# Designing a minibinder against a DUF2188 domain-containing protein

The target is a DUF2188 domain-containing protein from Hyphomicrobiales.

Target sequence: MPIYRLEPVDRDSPHWQRSWHRDVCLVGAASEAEARELAAAVFDQVVRHQGREPLVAPWSNKDLVTCTEADSVPDHMAEGMVALPDGLGGWQLRGQGVDSTEIDS

Starting design, a 70-residue minibinder: SSKAKYLKLFKYMGKNKVKFKIVKKIYKKYFEKQGIEEKDIKKVLFNLEYYYDKDKEQAIEILKSFLESQ

In silico complex, binder last:
């Protein structure tokens, strides 16, 4: 199962207003297209349109986000999971937004 | 308004370092009471969980933007 690294470029683009997250992430998916769809599903804001200019979904836009197969991945990363930077040079694993399972402590 | 009260509560709980596991239960219940679809609730809670301890101002902005969109 591939793990994709999605990296934002041009973080100053107004289209990033559509996303709650504009930093690197890892996504477990079968293809680049699926990885981008999963990232958008997790990070695109829930927005009611009120006559505002249309914003492009940045995660699906190849000019705004590069997508490459990841070289190094955290243990236990699987399809449908997303990994976000933990601020210490490592990764924090999360289930996808469609996965309601809460990890017990 | 309940939105303003819940935004203030979020800031208070963050300042007092309440564990997000507790925050999540409170806000999930509030969002459900507001009639928000479960997929949107899961999505916002996922993003709040990530930022709550890493970037408090971003977590506040996520909640604010979500509440304003509802």
């Amino acid at each position: 199962m591939p793990i994709y690294r999605l990296e934002p470029v041009d973080r100053d683009s107004p289209h990033w207003q559509r996303s709650w997250h504009r930093d690197v992430c890892l996504v477990g998916a079968a293809s680049e297209a699926e990885a981008r769809e999963l990232a958008a599903a997790v990070f695109d804001q829930v927005v009611r349109h009120q006559g505002r200019e249309p914003l492009v979904a940045p995660w699906s836009n190849k000019d705004l986000v590069t997508c490459t197969e990841a070289d190094s991945v955290p243990d236990h990363m699987a399809e449908g999971m997303v990994a976000l930077p933990d601020g210490l040079g490592g990764w924090q694993l999360r289930g996808q937004g469609v996965d309601s399972t809460e990890i017990d402590s | 308004s309940s939105k303003a009260k819940y935004l203030k509560l979020f800031k208070y709980m963050g300042k007092n370092k309440v564990k997000f596991k507790i925050v999540k239960k409170i806000y999930k219940k509030y969002f459900e009471k507001q009639g928000i679809e479960e997929k949107d609730i899961k999505k916002v809670l996922f993003n709040l969980e990530y930022y709550y301890d890493k970037d408090k101002e971003q977590a506040i902005e996520i909640l604010k933007s979500f509440l304003e969109s509802q």

Every structure described here was modelled, and every verdict on binding is a prediction scored from such a model; nothing was measured.

## Trial 1: K54Q

The first mutation, K54Q, was made directly in the starting design, the first reference. Predicted binding was about the same, so the reference stayed as it was. K54 sits on helix 3 of the binder, where it lay against the target's D86 and hydrogen-bonded to the target's Q92. Q54 kept the contact with D86 but lost the hydrogen bond. That bond, and the lysine's positive charge, probably contributed little here.

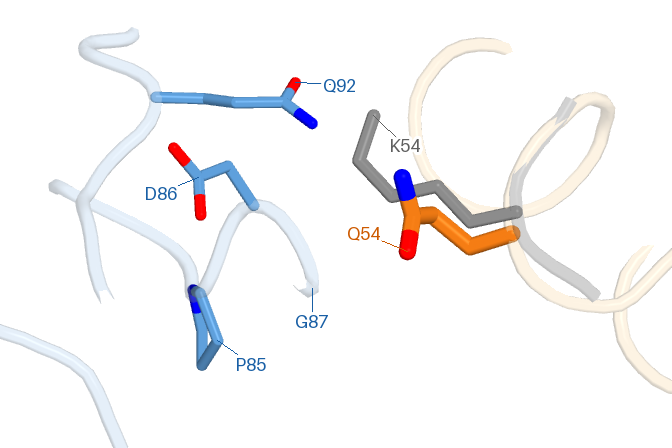
Close-up of K54Q, with the old side chain in gray, the new one in orange and the target's P85, D86, G87 and Q92 in blue. Here and below, any dashes link polar atoms that lie close in one sampled model; the text follows the consensus of the predictions, so the two can differ.

## Trial 2: V44N, I62A and Q70W

This trial combined V44N on helix 3, I62A on helix 4 and Q70W at the binder's loose C-terminal end. Together they ranked far lower than the reference, which was kept. V44 and I62 both rested on the target's W20, while Q70 only grazed V46 and R48. The variant gave no reliable model, so its new contacts are unknown. A likely reason is that polar asparagine and small alanine both suited the broad, greasy ring of W20 less well, though the three mutations can't be separated.

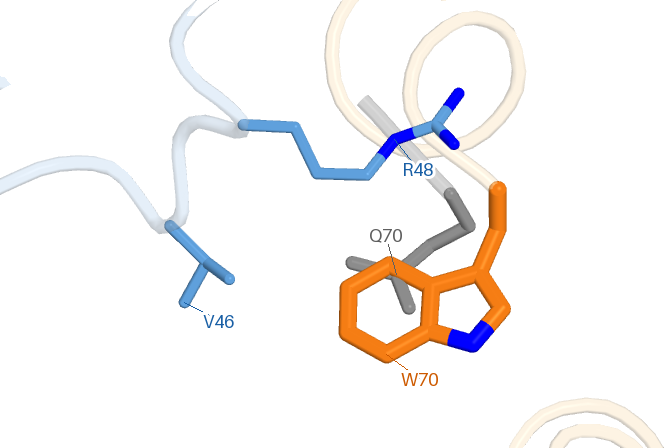
Close-up of Q70W, with the variant laid onto the earlier design's pose, beside the target's V46 and R48.

## Trial 3: D40G, K42L and S65E

Here D40G and K42L changed helix 3, and S65E changed helix 4. The combination was predicted to be very harmful, and the reference was unchanged. D40 had no steady contact with the target, K42 lay against S100, and S65 hydrogen-bonded to W20. No trustworthy pose came out for the variant. Glycine tends to loosen a helix, which may have hurt even at a position without contacts, but nothing here shows which mutation did the damage.

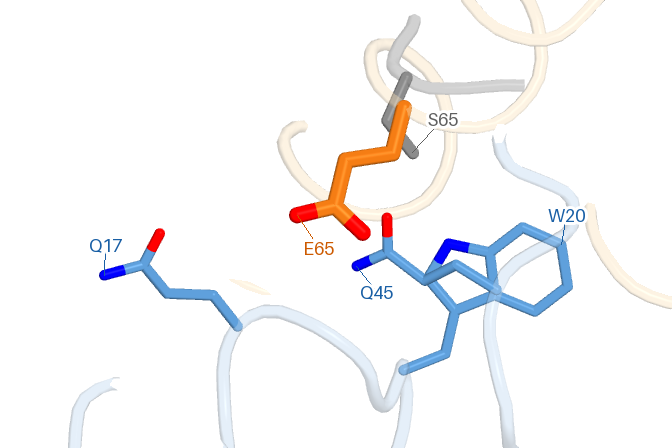
Close-up of S65E, with the variant laid onto the earlier design's pose, beside the target's Q17, W20 and Q45.

## Trial 4: K43E

K43E was a single mutation on helix 3 that swapped a positive charge for a negative one. Computed binding went down sharply, and the reference stayed in place. K43 had lain against the target's W20, V42 and D44, and its side chain hydrogen-bonded to the backbone of A41 and D44. How E43 would sit could not be modelled with confidence. The simplest inference is charge: glutamate would be repelled by the nearby acidic D44, where lysine was attracted.

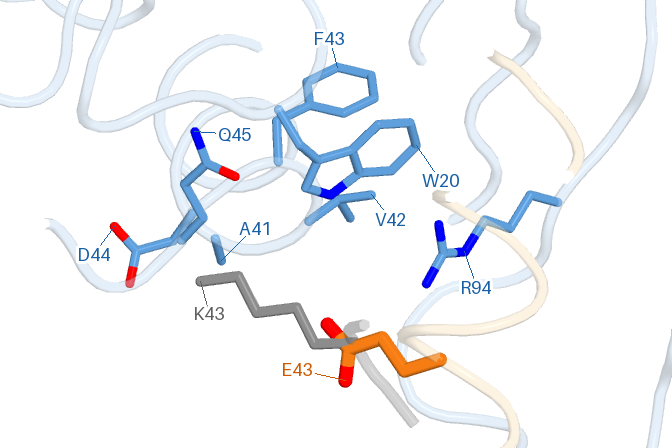
Close-up of K43E, beside the target's W20, A41, V42, F43, D44, Q45 and R94.

## Trial 5: I62F

I62F put an aromatic ring on helix 4 in place of a branched aliphatic side chain. Predicted binding was weaker, and the mutation was not carried forward. I62 had nestled against the target's W20; the contacts of F62 could not be modelled reliably. Phenylalanine is just as greasy as isoleucine but larger, so perhaps there was too little room for it.

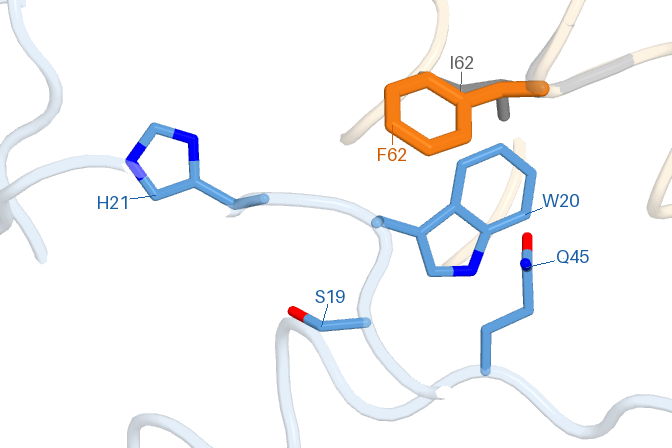
Close-up of I62F, beside the target's S19, W20, H21 and Q45.

## Trial 6: V44L, N47V and K54T

Three helix 3 mutations were made together: V44L, N47V and K54T. The set ranked lower than the reference, which therefore stood. V44 had rested on the target's W20. N47 had touched W20 too, and its side chain hydrogen-bonded to the backbone of V42. K54 had contacted D86 and Q92. The new contacts could not be pinned down. Valine at 47 cannot make a side-chain hydrogen bond and brings no extra bulk in exchange, which may have contributed, but the trial doesn't single out any one change.

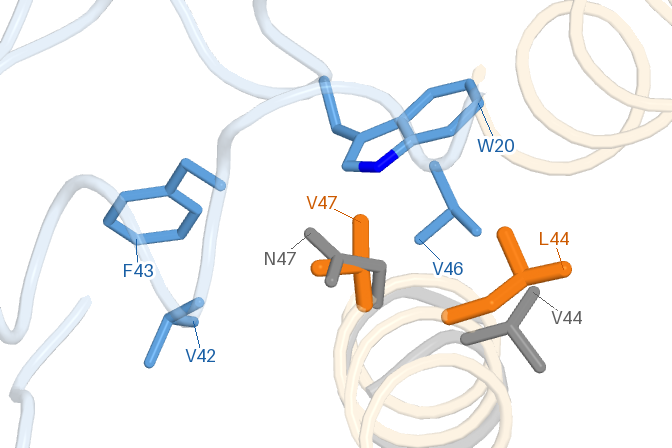
Close-up of V44L and N47V, beside the target's W20, V42, F43 and V46.

## Trial 7: F46M, Y50A and Q70E

F46M and Y50A replaced two aromatic residues on helix 3, and Q70E changed the C-terminal end. As a group they were predicted to be very harmful, leaving the reference as before. F46 had lain against the target's V42, L84 and R94. Y50 had covered L84 and P85, with its side chain hydrogen-bonded to the backbone of P85. Q70 had made only slight contact with V46 and R48. The variant had no dependable pose. Alanine has neither the ring nor the hydroxyl of tyrosine, a plausible part of the loss, though the share of each mutation is unknown.

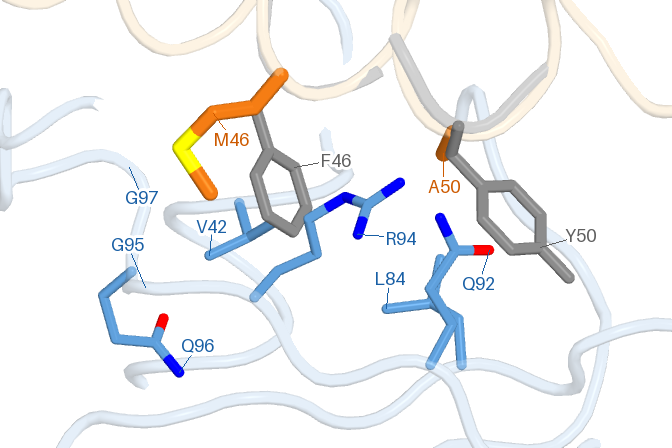
Close-up of F46M and Y50A, with the variant laid onto the earlier design's pose, beside the target's V42, L84, Q92, R94, G95, Q96 and G97.

## Trial 8: K54R

K54R exchanged one positively charged side chain for another on helix 3. Predicted binding was stronger, and the design with R54 became the new reference. The contacts don't explain why. K54 had lain against the target's D86 and hydrogen-bonded to Q92, whereas R54 made only light contact with P85, D86 and Q92.

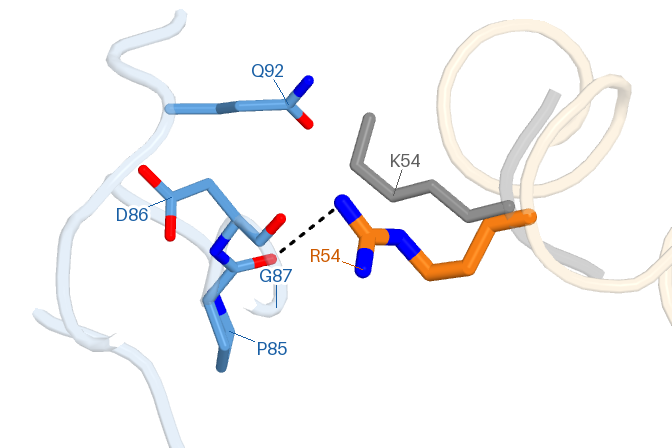
Close-up of K54R, beside the target's P85, D86, G87 and Q92.

## Trial 9: N47F and E61Q

N47F on helix 3 was paired with E61Q on helix 4. The pair ranked far higher than the reference and replaced it. N47 had touched the target's W20 and hydrogen-bonded to the backbone of V42. F47 gave up that bond but lay against W20, F43 and V98. E61 had no steady contact; Q61 settled against Q17.

The whole pose also shifted. Binder residues Y50 and Y51 both gained contact with the target's H21, and the side chain of K43 moved its hydrogen bond from the backbone of A41 to that of V42. A large aromatic ring probably suits the greasy surface around W20 and F43, but this trial alone can't divide the credit between the two mutations.

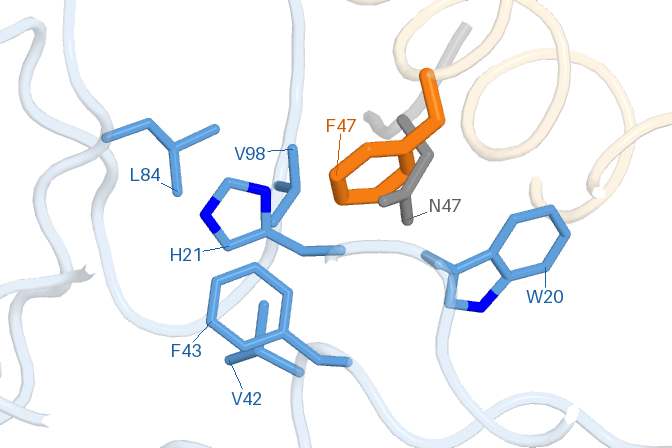
Close-up of N47F, beside the target's W20, H21, V42, F43, L84 and V98.

## Trial 10: E49Q, Q58E and E68P

E49Q on helix 3 was combined with Q58E and E68P on helix 4. Computed binding went down by a wide margin, and the reference was retained. E49 had no steady contact, and E68 only brushed the target's R48. Q58 did more: its side chain hydrogen-bonded to the backbone of W20 and to R22, and also lay against R22. The variant's own contacts were not confidently modelled. Proline commonly disrupts a helix, so E68P is a reasonable suspect, but not a proven one.

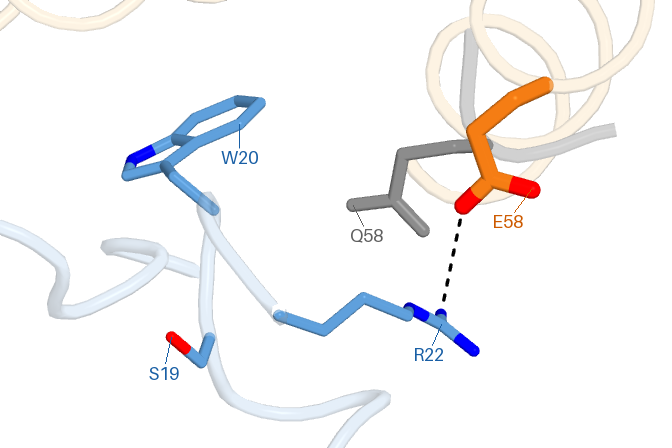
Close-up of Q58E, beside the target's S19, W20 and R22.

## Trial 11: V44F

V44F enlarged a greasy side chain on helix 3. It was predicted to be harmless, with no real change in rank, and the reference kept V44. Both V44 and F44 lay against the target's W20. Elsewhere, the backbone of I62 lost a hydrogen bond to Q45. Valine probably already covered this part of W20 well enough that a larger ring added little.

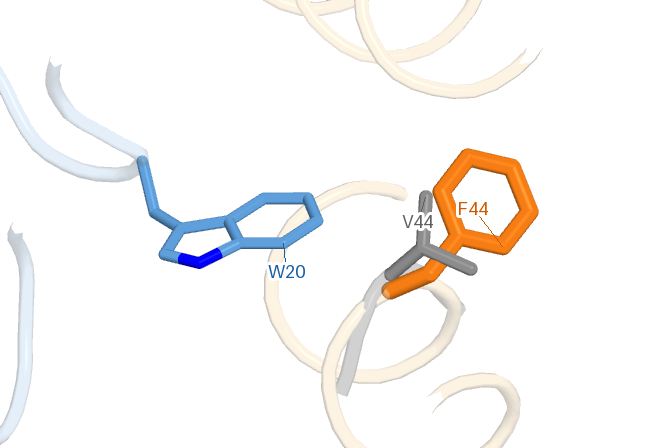
Close-up of V44F, beside the target's W20.

## Trial 12: K43L, F47L and R54N

K43L, F47L and R54N all fell on helix 3. Together they made predicted binding far weaker, and none was carried forward. K43 had touched the target's W20 and hydrogen-bonded to the backbone of V42; F47 had lain against W20, F43 and V98; R54 had made light contact with P85, D86, G87 and Q92. No credible pose showed what replaced these. Leucine cannot make the side-chain hydrogen bond that lysine made at 43, which may be one cause among several.

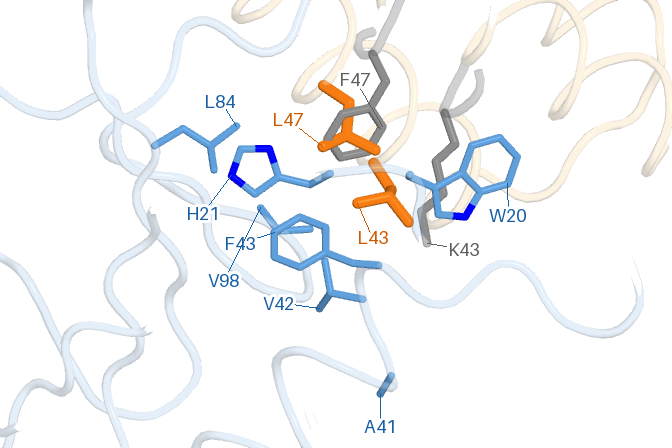
Close-up of K43L and F47L, beside the target's W20, H21, A41, V42, F43, L84 and V98.

## Trial 13: F47Q

F47Q tested position 47 on its own. It was predicted to be very harmful, and the reference kept F47. The phenylalanine had lain against the target's W20, F43 and V98; the placement of Q47 was uncertain. Glutamine is polar and has no ring, so it likely makes a poor partner for these greasy residues. The result also suggests that F47 mattered to the gain seen when it arrived alongside Q61.

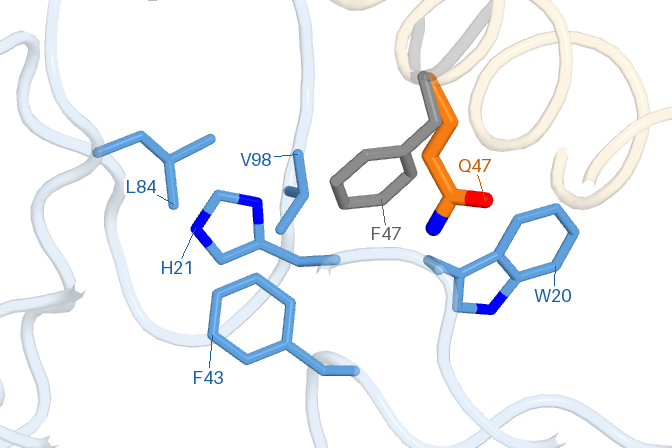
Close-up of F47Q, with the variant laid onto the earlier design's pose, beside the target's W20, H21, F43, L84 and V98.

## Trial 14: Q58W

Q58W placed a large aromatic residue on helix 4. The variant ranked higher and became the reference. Q58 had hydrogen-bonded to the backbone of W20 and to R22, and had lain against R22. W58 kept the bond to the backbone of W20 and the contact with R22, lost the hydrogen bond to R22, and gained contact with W16. Q61 lost its contact with Q17, and a backbone hydrogen bond to Q45 passed from I62 to F66. The added aromatic surface against W16 probably outweighed what was lost.

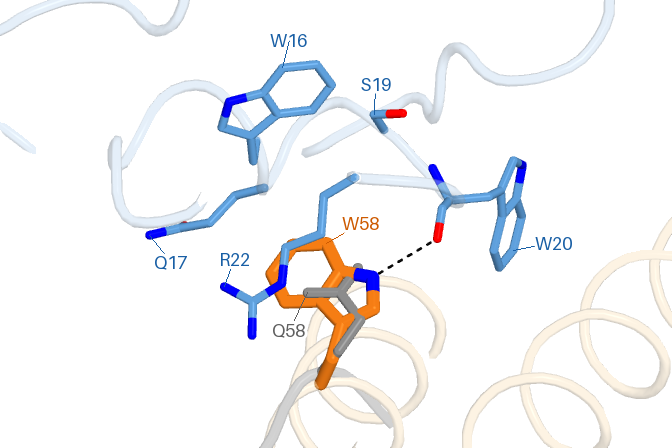
Close-up of Q58W, beside the target's W16, Q17, S19, W20 and R22.

## Trial 15: K24R, S65N and S69A

K24R on helix 2 was combined with S65N and S69A on helix 4. Predicted binding was stronger, and all three mutations entered the reference. Position 24 had no steady contact before or after. S65 had only skimmed Q17, Q45 and V47, whereas N65 hydrogen-bonded to both the side chain and the backbone of Q17 and lay against V47. S69 had grazed V46 and R48; A69 rested on V46 and V47.

Nearby, W58 and Q61 both gained contact with Q17, and Q61 hydrogen-bonded to it, while F66 lost its backbone bond to Q45. Asparagine's polar side chain plausibly suits polar Q17, though the gain belongs to the set.

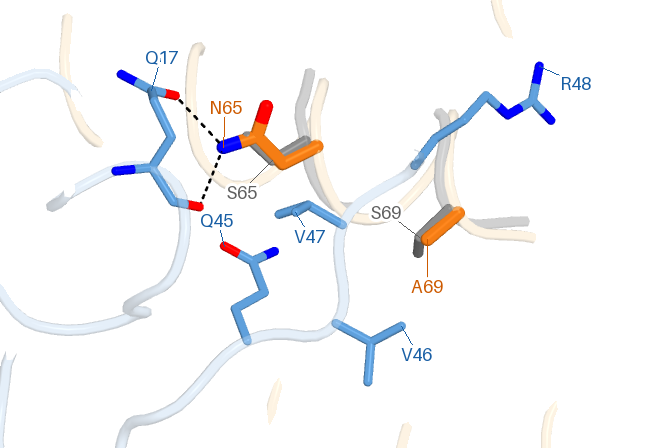
Close-up of S65N and S69A, beside the target's Q17, Q45, V46, V47 and R48.

## Trial 16: F46H and N65L

F46H on helix 3 was joined by N65L on helix 4. The two were predicted to be very harmful together, and the reference was not changed. F46 had covered the target's L84 and R94; H46 kept only a hydrogen bond to R94. N65 had bonded to Q17 and touched V47; L65 merely lay against Q17. W58 and Q61 also lost their contacts with Q17. Leucine cannot hydrogen-bond through its side chain, which fits the loss around Q17, but the two mutations remain entangled.

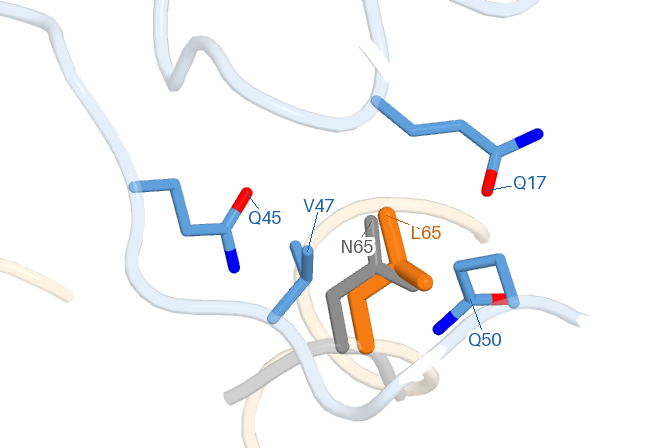
Close-up of N65L, beside the target's Q17, Q45, V47 and Q50.

## Trial 17: F47E and Y50D

F47E and Y50D put two acidic residues on helix 3. Computed binding went down greatly, and the reference stood. F47 had lain against the target's W20 and F43. Y50 had touched H21, L84, P85 and Q92, and its side chain hydrogen-bonded to the backbone of P85. The variant's pose was not reliable. Charged, ringless side chains are probably poor substitutes against so greasy a surface, whichever mutation cost more.

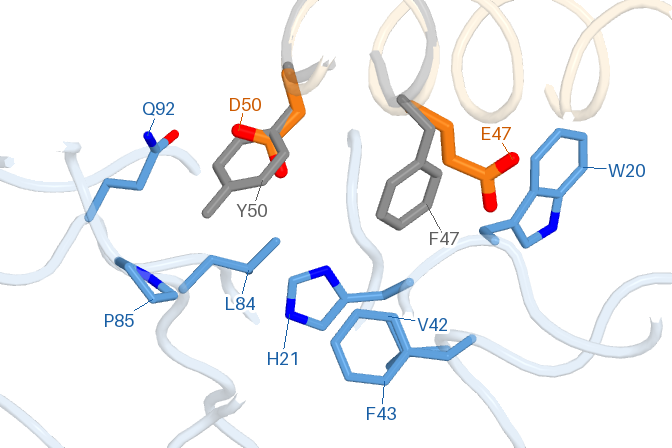
Close-up of F47E and Y50D, with the variant laid onto the earlier design's pose, beside the target's W20, H21, V42, F43, L84, P85 and Q92.

## The best design

The best design was the one reached with K24R, S65N and S69A, which also carried K54R, N47F, E61Q and Q58W. Its predicted binding was far stronger than that of the starting design.

Final design: SSKAKYLKLFKYMGKNKVKFKIVRKIYKKYFEKQGIEEKDIKKVLFFLEYYYDRDKEWAIQILKNFLEAQ

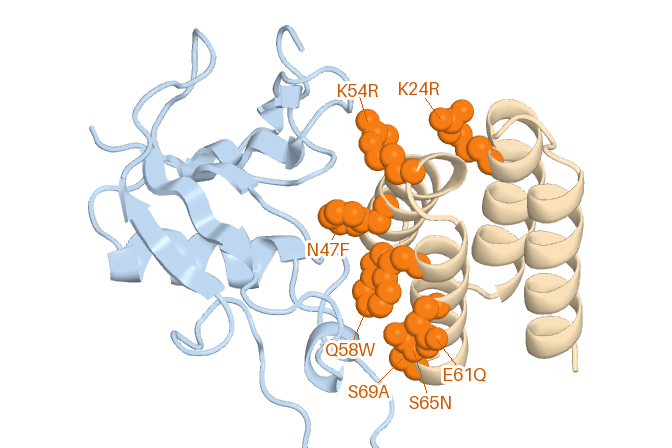
The whole final complex, with the target in pale blue, the binder in pale orange and the side chains that differ from the start as orange spheres.

## What this target wants from a binder

The predictions favor a binder that covers W20 with greasy side chains from two helices. On helix 3, position 47 calls for phenylalanine: glutamine alone was far worse, and leucine and glutamate fell in losing combinations. Position 44 accepts valine or phenylalanine. On helix 4, isoleucine is favored at 62 over phenylalanine.

Around this center, position 43 favors lysine, which reaches backbone on the target; glutamate there was strongly disfavored. Aromatic residues at 46 and 50 cover L84 and its neighbors, and every combination that replaced them did far worse, though neither was tested alone. Arginine is preferred at 54 for reasons the contacts leave open.

Along the edge near W16 and Q17, the predictions favor tryptophan at 58. Asparagine at 65 and glutamine at 61 look suitable because both hydrogen-bond to Q17, and a small alanine at 69 fits beside V46 and V47, but these three were only ever judged in company.

What to avoid, on this evidence, is acidic or small polar side chains facing W20 and F43, and a negative charge at 43. Glycine or proline within the helices is a sensible thing to be wary of, although neither was isolated.